# Shaping a minibinder against a peptidase inhibitor family I36 protein

The starting design is a helical minibinder of 79 residues, modelled against a Saccharothrix protein of peptidase inhibitor family I36.

Target sequence, possibly one domain of the protein: MKAVRTALCAVFAVLALTASTASTAHASAAPEPTCAVLAPYDFECVFVGVVKGRVFLDPVAQRATTQVYLGHSLFGWQKVAEATWPRSRVQAATCGTAFNHTACLYTDFNWSERFVSLRATYDEREIGNWRFTW

Starting design: MSLEEQAAELERRLDRLESEMREIVDSAREQARARGIDNGTWANIAPFISPEQMERYSRLLGEFVWAYVELGRVKARLA

Backbone model:
């Protein structure tokens, strides 16, 4: 979920601030990734030009597959992680290492509302997020 | 330095970093091709990247990510 509220939204009703959203006033927003729906239930985002996340959904088997790649569209991609998750898995992390760097894709699955939120990190730095619906 | 000048410098830095990474990859592709490996996928060319050039690639990649993120921050402030 994109946090657009700042700490300046805080009033003397502190519980309302802590219950809604919180963002630092000058926390750098990660650049918007380049994302595409490659086929029904097959989603891809490229974060900061060098990290690729893919999510495949199998609605019949009620499973999802997540993949992480390091590389570049011009130099090619090396898959560094892959995992498969049952429908019951709401939050998942898929992490891999290559070139002495670690990329992680964090996915929040909501099968009932038919969306998946992706968040990527590179050496623990957030490098973008996106949401797909199906 | 102005935000416009900062963005332009970061863009030039990204271009230089990309070119340096490409040189490493292209050199490995040429070596692989000379040995009959004409499919230039990363898995096929990585054995032709020396340890020194792999370390250099690792540093370039980290700098690329940093500069990419910083450019995004500068552009957000310009908007």
């Amino acid at each position: 979920m994109k946090a657009v509220r700042t700490a300046l939204c805080a009033v003397f009703a502190v519980l309302a601030l802590t219950a809604s959203t919180a963002s630092t006033a000058h926390a750098s927003a990660a650049p918007e990734p380049t994302c595409a729906v490659l086929a029904p239930y097959d989603f891809e985002c490229v974060f900061v030009g060098v990290v690729k996340g893919r999510v495949f959904l199998d609605p019949v088997a009620q499973r999802a597959t997540t993949q992480v790649y390091l590389g570049h569209s011009l130099f090619g991609w090396q898959k560094v992680a892959e995992a498969t998750w049952p429908r019951s898995r709401v939050q998942a992390a898929t992490c891999g290492t290559a070139f002495n760097h670690t990329a992680c894709l964090y996915t929040d699955f909501n099968w009932s509302e038919r969306f998946v939120s992706l968040r990527a990190t590179y050496d623990e730095r957030e490098i973008g997020n996106w949401r797909f619906t199906w | 330095m102005s935000l416009e000048e900062q963005a332009a410098e970061l863009e030039r830095r990204l271009d230089r970093l990309e070119s340096e990474m490409r040189e490493i990859v292209d050199s490995a592709r040429e070596q692989a091709r000379a040995r009959g490996i004409d499919n230039g996928t990363w898995a096929n060319i990585a054995p032709f990247i020396s340890p020194e050039q792999m370390e250099r690639y690792s540093r370039l990649l980290g700098e690329f990510v940093w500069a990419y993120v910083e450019l995004g921050r500068v552009k957000a402030r310009l908007a």

All structures and effects on binding described here are computed predictions, not measurements.

The binder's first helix lies against a target loop: M21, R22 and V25 surround target F75, R29 hydrogen-bonds to its backbone, and E18 bonds to target H72. From the second helix, W42 reaches target Q78 and F99. The third helix runs across target F99, H101, V50, Y122, V48 and P31.

## Trial 1: R29K and L61F

Together, R29K and L61F have a neutral predicted effect, and the starting design remains the current lead. Phenylalanine extends the third helix's packing to target L70, G71 and Y122, but lysine gives up the bond to target F75, and binder S58 loses one to target H101. Gains and losses may cancel.

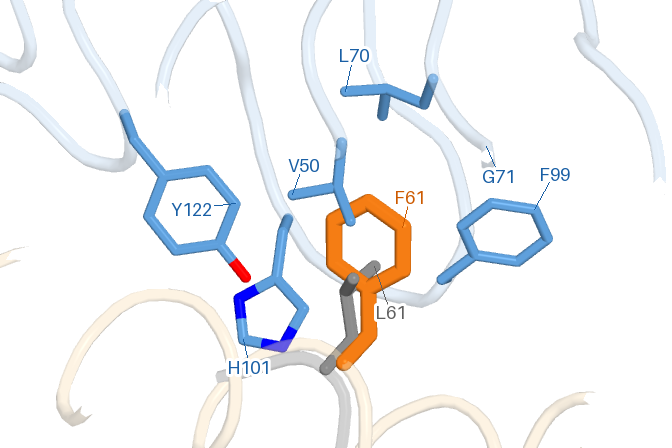
L61F near target V50, F99, H101 and Y122, with the old side chain gray, the new one orange and target residues blue. Dashes in these pictures mark polar contacts in a single prediction; some don't hold up in repeat predictions, and the text doesn't count them.

## Trial 2: E18S

The substitution E18S has a strongly negative predicted effect. Glutamate both packs against target H72 and hydrogen-bonds to it, whereas the short serine only grazes H72 and F75. This design probably depends on its hold on the histidine.

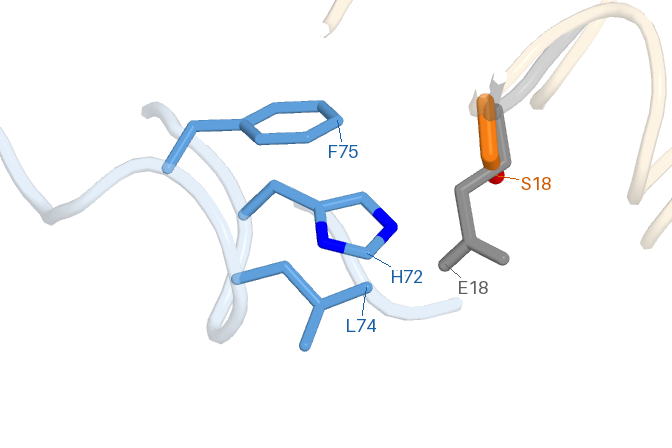
E18S beside target H72, L74 and F75.

## Trial 3: E18K

For E18K, the predicted effect is also strongly negative. Lysine rests against target F75 but leaves H72, so length alone does not seem to replace contact with the histidine.

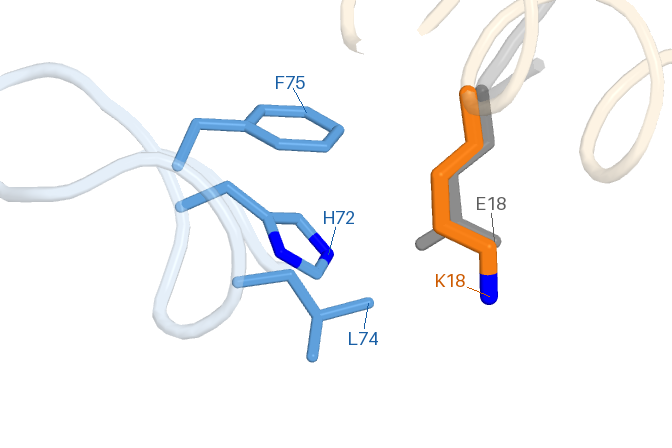
E18K beside target H72, L74 and F75.

## Trial 4: W42L

W42L, in the second helix, has a positive predicted effect and gives a new current lead. Leucine keeps target Q78 and F99 and adds G76 and W77. Binder A43 and L61 also gain contact with target Q78 and Y122, respectively. The smaller side chain may let the binder settle closer.

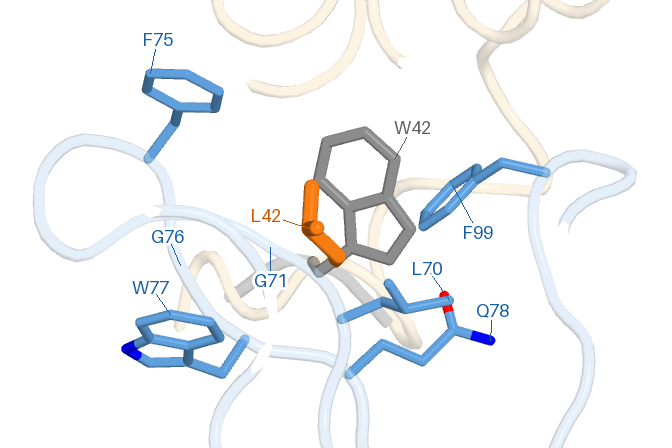
W42L among target G76, W77, Q78 and F99.

## Trial 5: R29M

With R29M, the predicted effect is negative. Methionine cannot donate arginine's hydrogen bond to the backbone of target F75 and finds no lasting contact. Lysine loses that bond at no net cost in trial 1, perhaps because it keeps the charge or because L61F compensates.

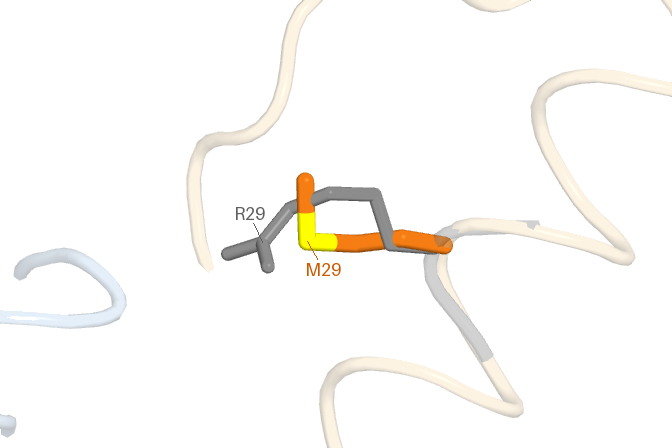
R29M, with the old binder laid onto the new pose and no target residue close enough to draw.

## Trial 6: L61W

L61W produces a large negative predicted effect. Leucine sits among target V50, F99, H101 and Y122, and with tryptophan the binder cannot be placed reliably. The double ring is plausibly too bulky for a site that can accommodate phenylalanine.

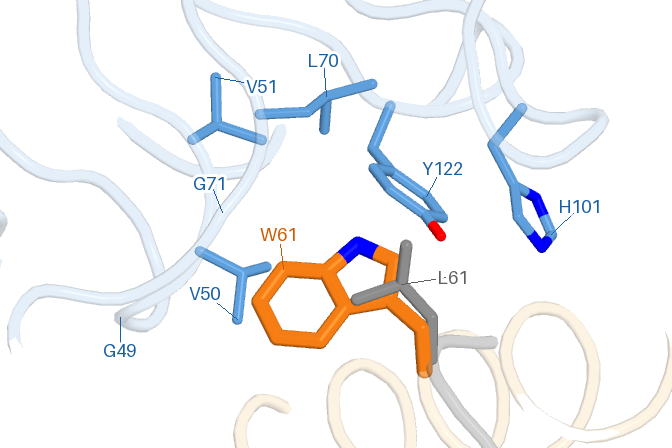
L61W laid onto the earlier design's pose, near target V50, L70, H101 and Y122.

## Trial 7: V25Y and Y57W

The predicted effect of V25Y with Y57W is negative. Both larger rings touch target F75, and W57 retains target F99, yet binder R29 loses its hydrogen bond, while L42 and A43 part from target G76 and Q78. Added bulk at either position may displace these neighbours.

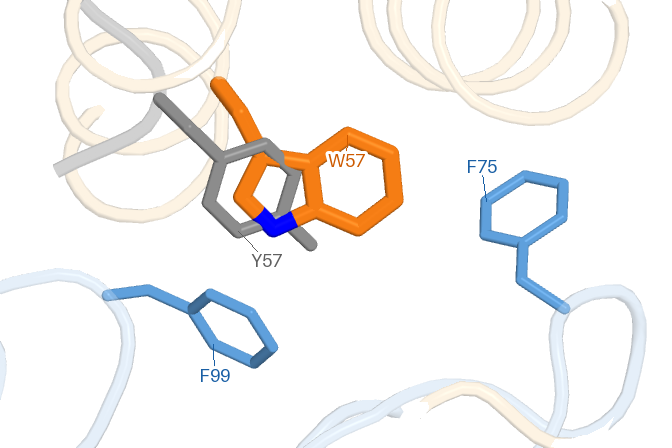
Y57W beside target F75 and F99.

## Trial 8: Y57E

Y57E, in the third helix, is strongly negative in its predicted effect. Tyrosine's ring lies against target F99, whereas the glutamate variant has no dependable binding pose. A carboxylate is probably a poor partner for this aromatic surface.

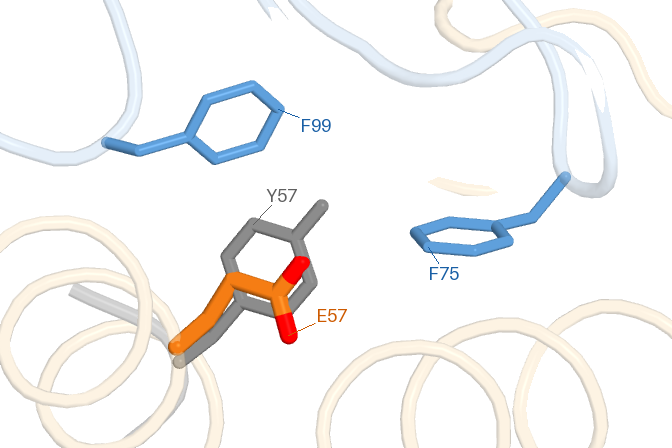
Y57E laid onto the earlier design's pose, beside target F75 and F99.

## Trial 9: T41V

In the loop before the second helix, T41V has a negative predicted effect. Threonine only brushes target W77, and valine makes no consistent contact. So small a difference does not explain the result.

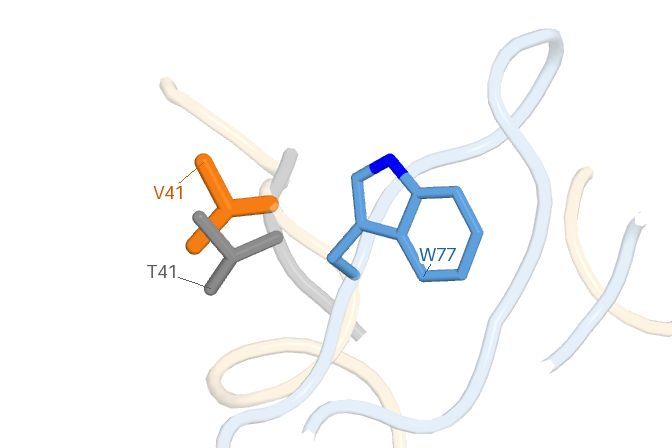
T41V near target W77.

## Trial 10: G62D and F64Y

G62D and F64Y, both in the third helix, bring a strongly positive predicted effect and are carried forward. Tyrosine preserves packing against target V50 and reaches target H72, where its hydroxyl permits a hydrogen bond. Aspartate bonds to target Y122, which glycine hardly touches, despite the like charge of target D123 nearby. Either bond could contribute, but the trial does not separate them.

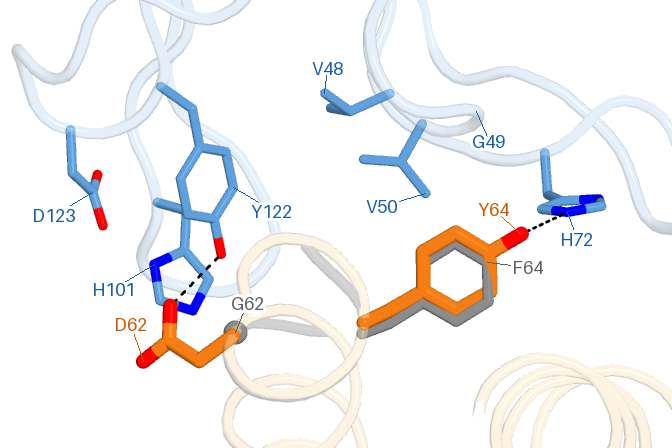
F64Y and G62D with target V50, H72, Y122 and D123.

## Trial 11: V65I and R73T

Combining V65I with R73T gives a negative predicted effect. Isoleucine adds target V50 to valine's partners, V48 and Y122, while threonine loses arginine's faint contact with target A29. Crowding at position 65 is possible, although the contacts offer no clear cause.

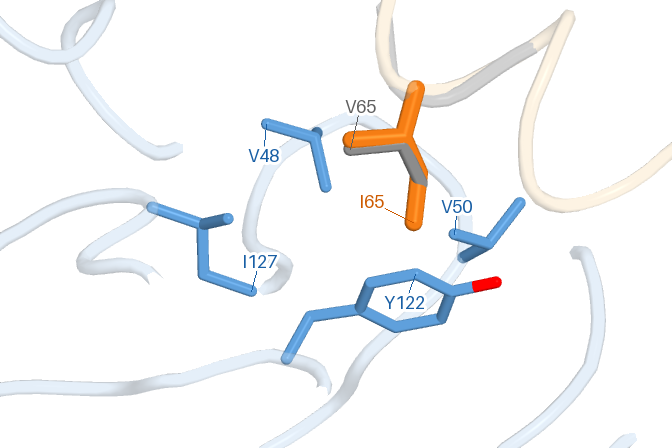
V65I near target V48, V50 and Y122, with the old binder laid onto the new pose.

## Trial 12: A76E

A76E has a neutral predicted effect and is not retained. Near the end of the third helix, neither side chain engages the target steadily, so the added charge probably faces solvent.

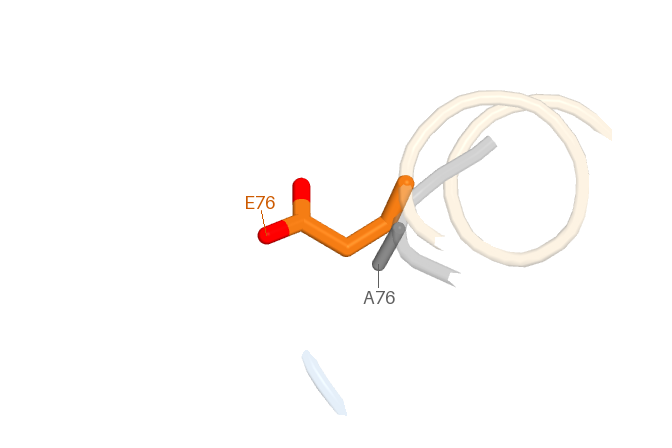
A76E, with no target residue close enough to draw.

## Trial 13: Y57F and G72S

For Y57F with G72S the predicted effect is positive, and both join the current lead. Phenylalanine keeps tyrosine's contacts with target F75 and F99, and serine packs against target P31, which glycine only skims. Binder E18 and L42 additionally reach target L74 and F75, respectively. The benefit could come from the less polar ring, the added packing, or both.

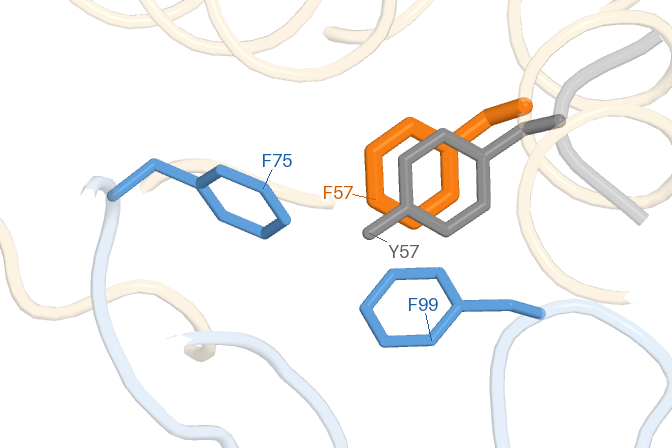
Y57F beside target F75 and F99.

## Trial 14: L61M

The predicted effect of L61M is negligible, so leucine stays. Methionine holds target V50, H101 and Y122 but releases F99. Its flexible hydrophobic chain appears to fill the site adequately.

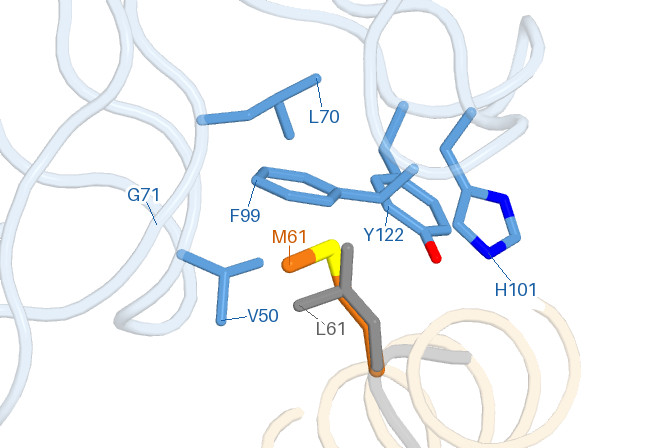
L61M among target V50, F99, H101 and Y122.

## Trial 15: L42F and S72G

L42F and the reversion S72G have a negative predicted effect. Phenylalanine meets the same target residues as leucine, while glycine loosens contact with target P31 and binder V69 loses it. Binder Y68 gains target G49. A weaker hold on the proline or renewed bulk at position 42 could be responsible.

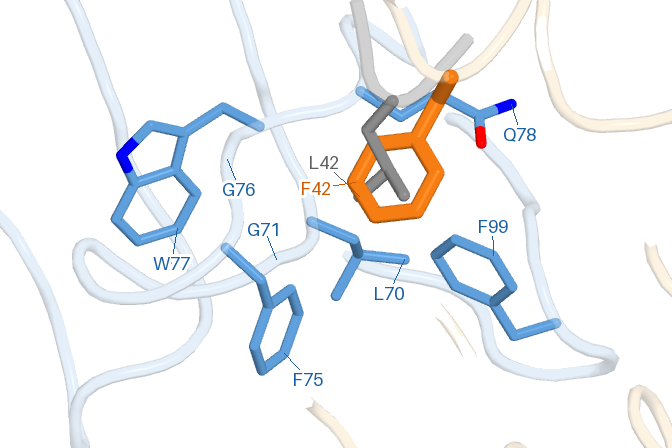
L42F among target F75, G76, W77, Q78 and F99.

## Trial 16: W66Q

W66Q is neutral in its predicted effect, leaving the current lead unchanged. Tryptophan merely grazes target R125 and glutamine has no steady partner, suggesting that this third-helix position is peripheral.

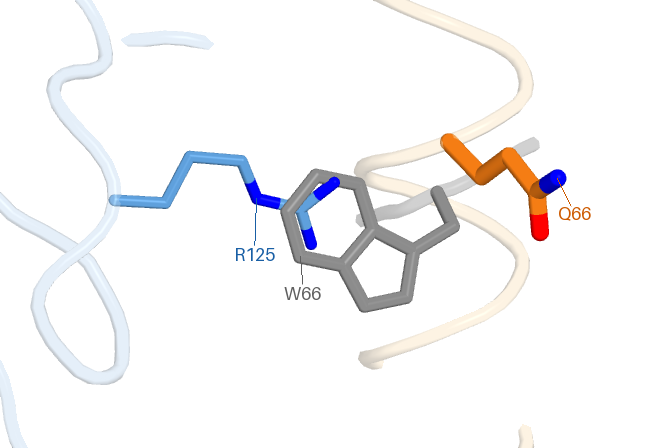
W66Q near target R125.

## Trial 17: E18A and M54Q

E18A with M54Q has essentially no predicted effect, and neither is kept. Alanine still touches target H72 but loses the hydrogen bond and target L74, and glutamine gives up target F99. Binder Y64 gains target G49. In contrast to trials 2 and 3, packing on the histidine survives and Y64 supplies another bond to it, which may make glutamate dispensable.

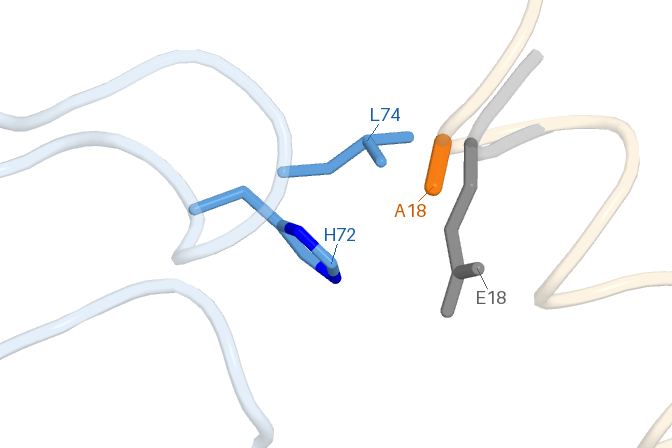
E18A beside target H72 and L74.

## Trial 18: S58V and V65I

Pairing S58V with V65I has a large negative predicted effect. Valine lies against target F99, N100 and H101, but lacks serine's side-chain bonds to H101 and the F99 backbone. Isoleucine again adds target V50. The pose shifts, and binder D62 loses its backbone bond to target Y122. The missing hydroxyl is a plausible cause, though V65I may share responsibility.

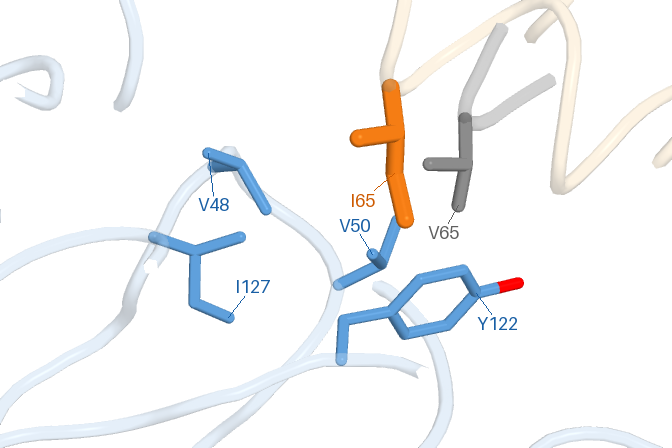
V65I near target V48, V50, Y122 and I127.

## Trial 19: D62E

With D62E the predicted effect is neutral, and aspartate stays. Glutamate remains near the like charge of target D123 and loses the backbone bond to target Y122, suggesting that this bond is not essential.

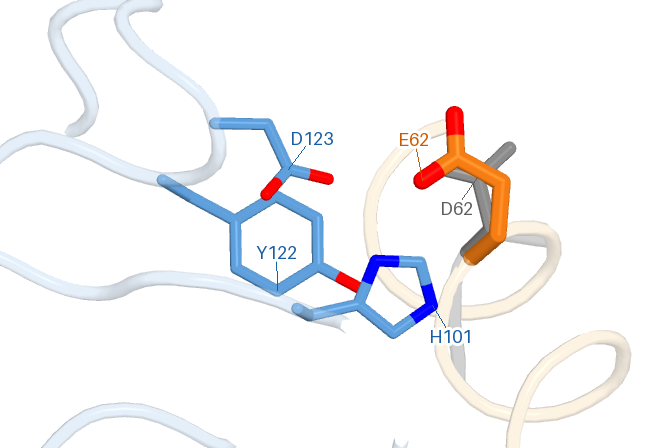
D62E near target H101, Y122 and D123.

## What the target wants from a binder

The best design comes from trial 13 and carries W42L, Y57F, G62D, F64Y and G72S. Its predicted binding is far better than the starting design's, and its interface is modelled with confidence.

Final design: MSLEEQAAELERRLDRLESEMREIVDSAREQARARGIDNGTLANIAPFISPEQMERFSRLLDEYVWAYVELSRVKARLA

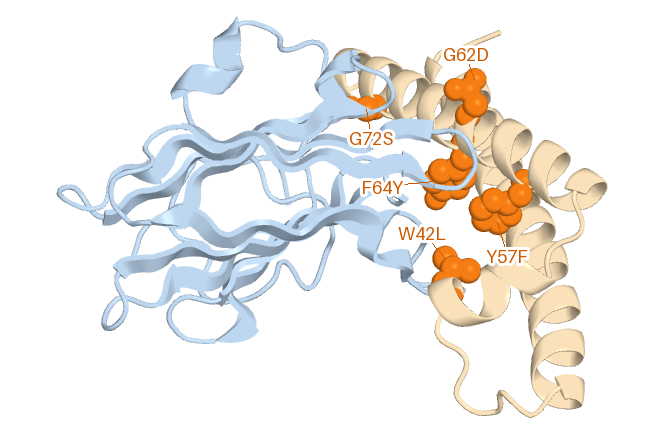
The final complex, with the target pale blue, the binder pale orange and side chains that differ from the start as orange spheres.

The predictions favor hydrophobic side chains of moderate size around target F75, F99 and V50: leucine at binder position 42, phenylalanine at 57, and leucine or methionine at 61. Around them, they favor hydrogen bonds from binder R29 to the F75 backbone, from S58 to target F99 and H101, and from Y64 and E18 to target H72, although E18A is tolerated in a design carrying Y64. Binder V65, Y68, V69 and S72 extend the packing over target V48 and P31, and position 62 accepts either acidic residue. The gains at 57, 62, 64 and 72 are seen only in pairs.

The predictions disfavor tryptophan at 61, glutamate at 57, methionine at 29, valine at 41 and losing hold of target H72. Paired substitutions also caution against extra bulk at 25, 42, 57 or 65, and against removing the hydroxyl at 58. Touching more of the target does not by itself improve predicted binding.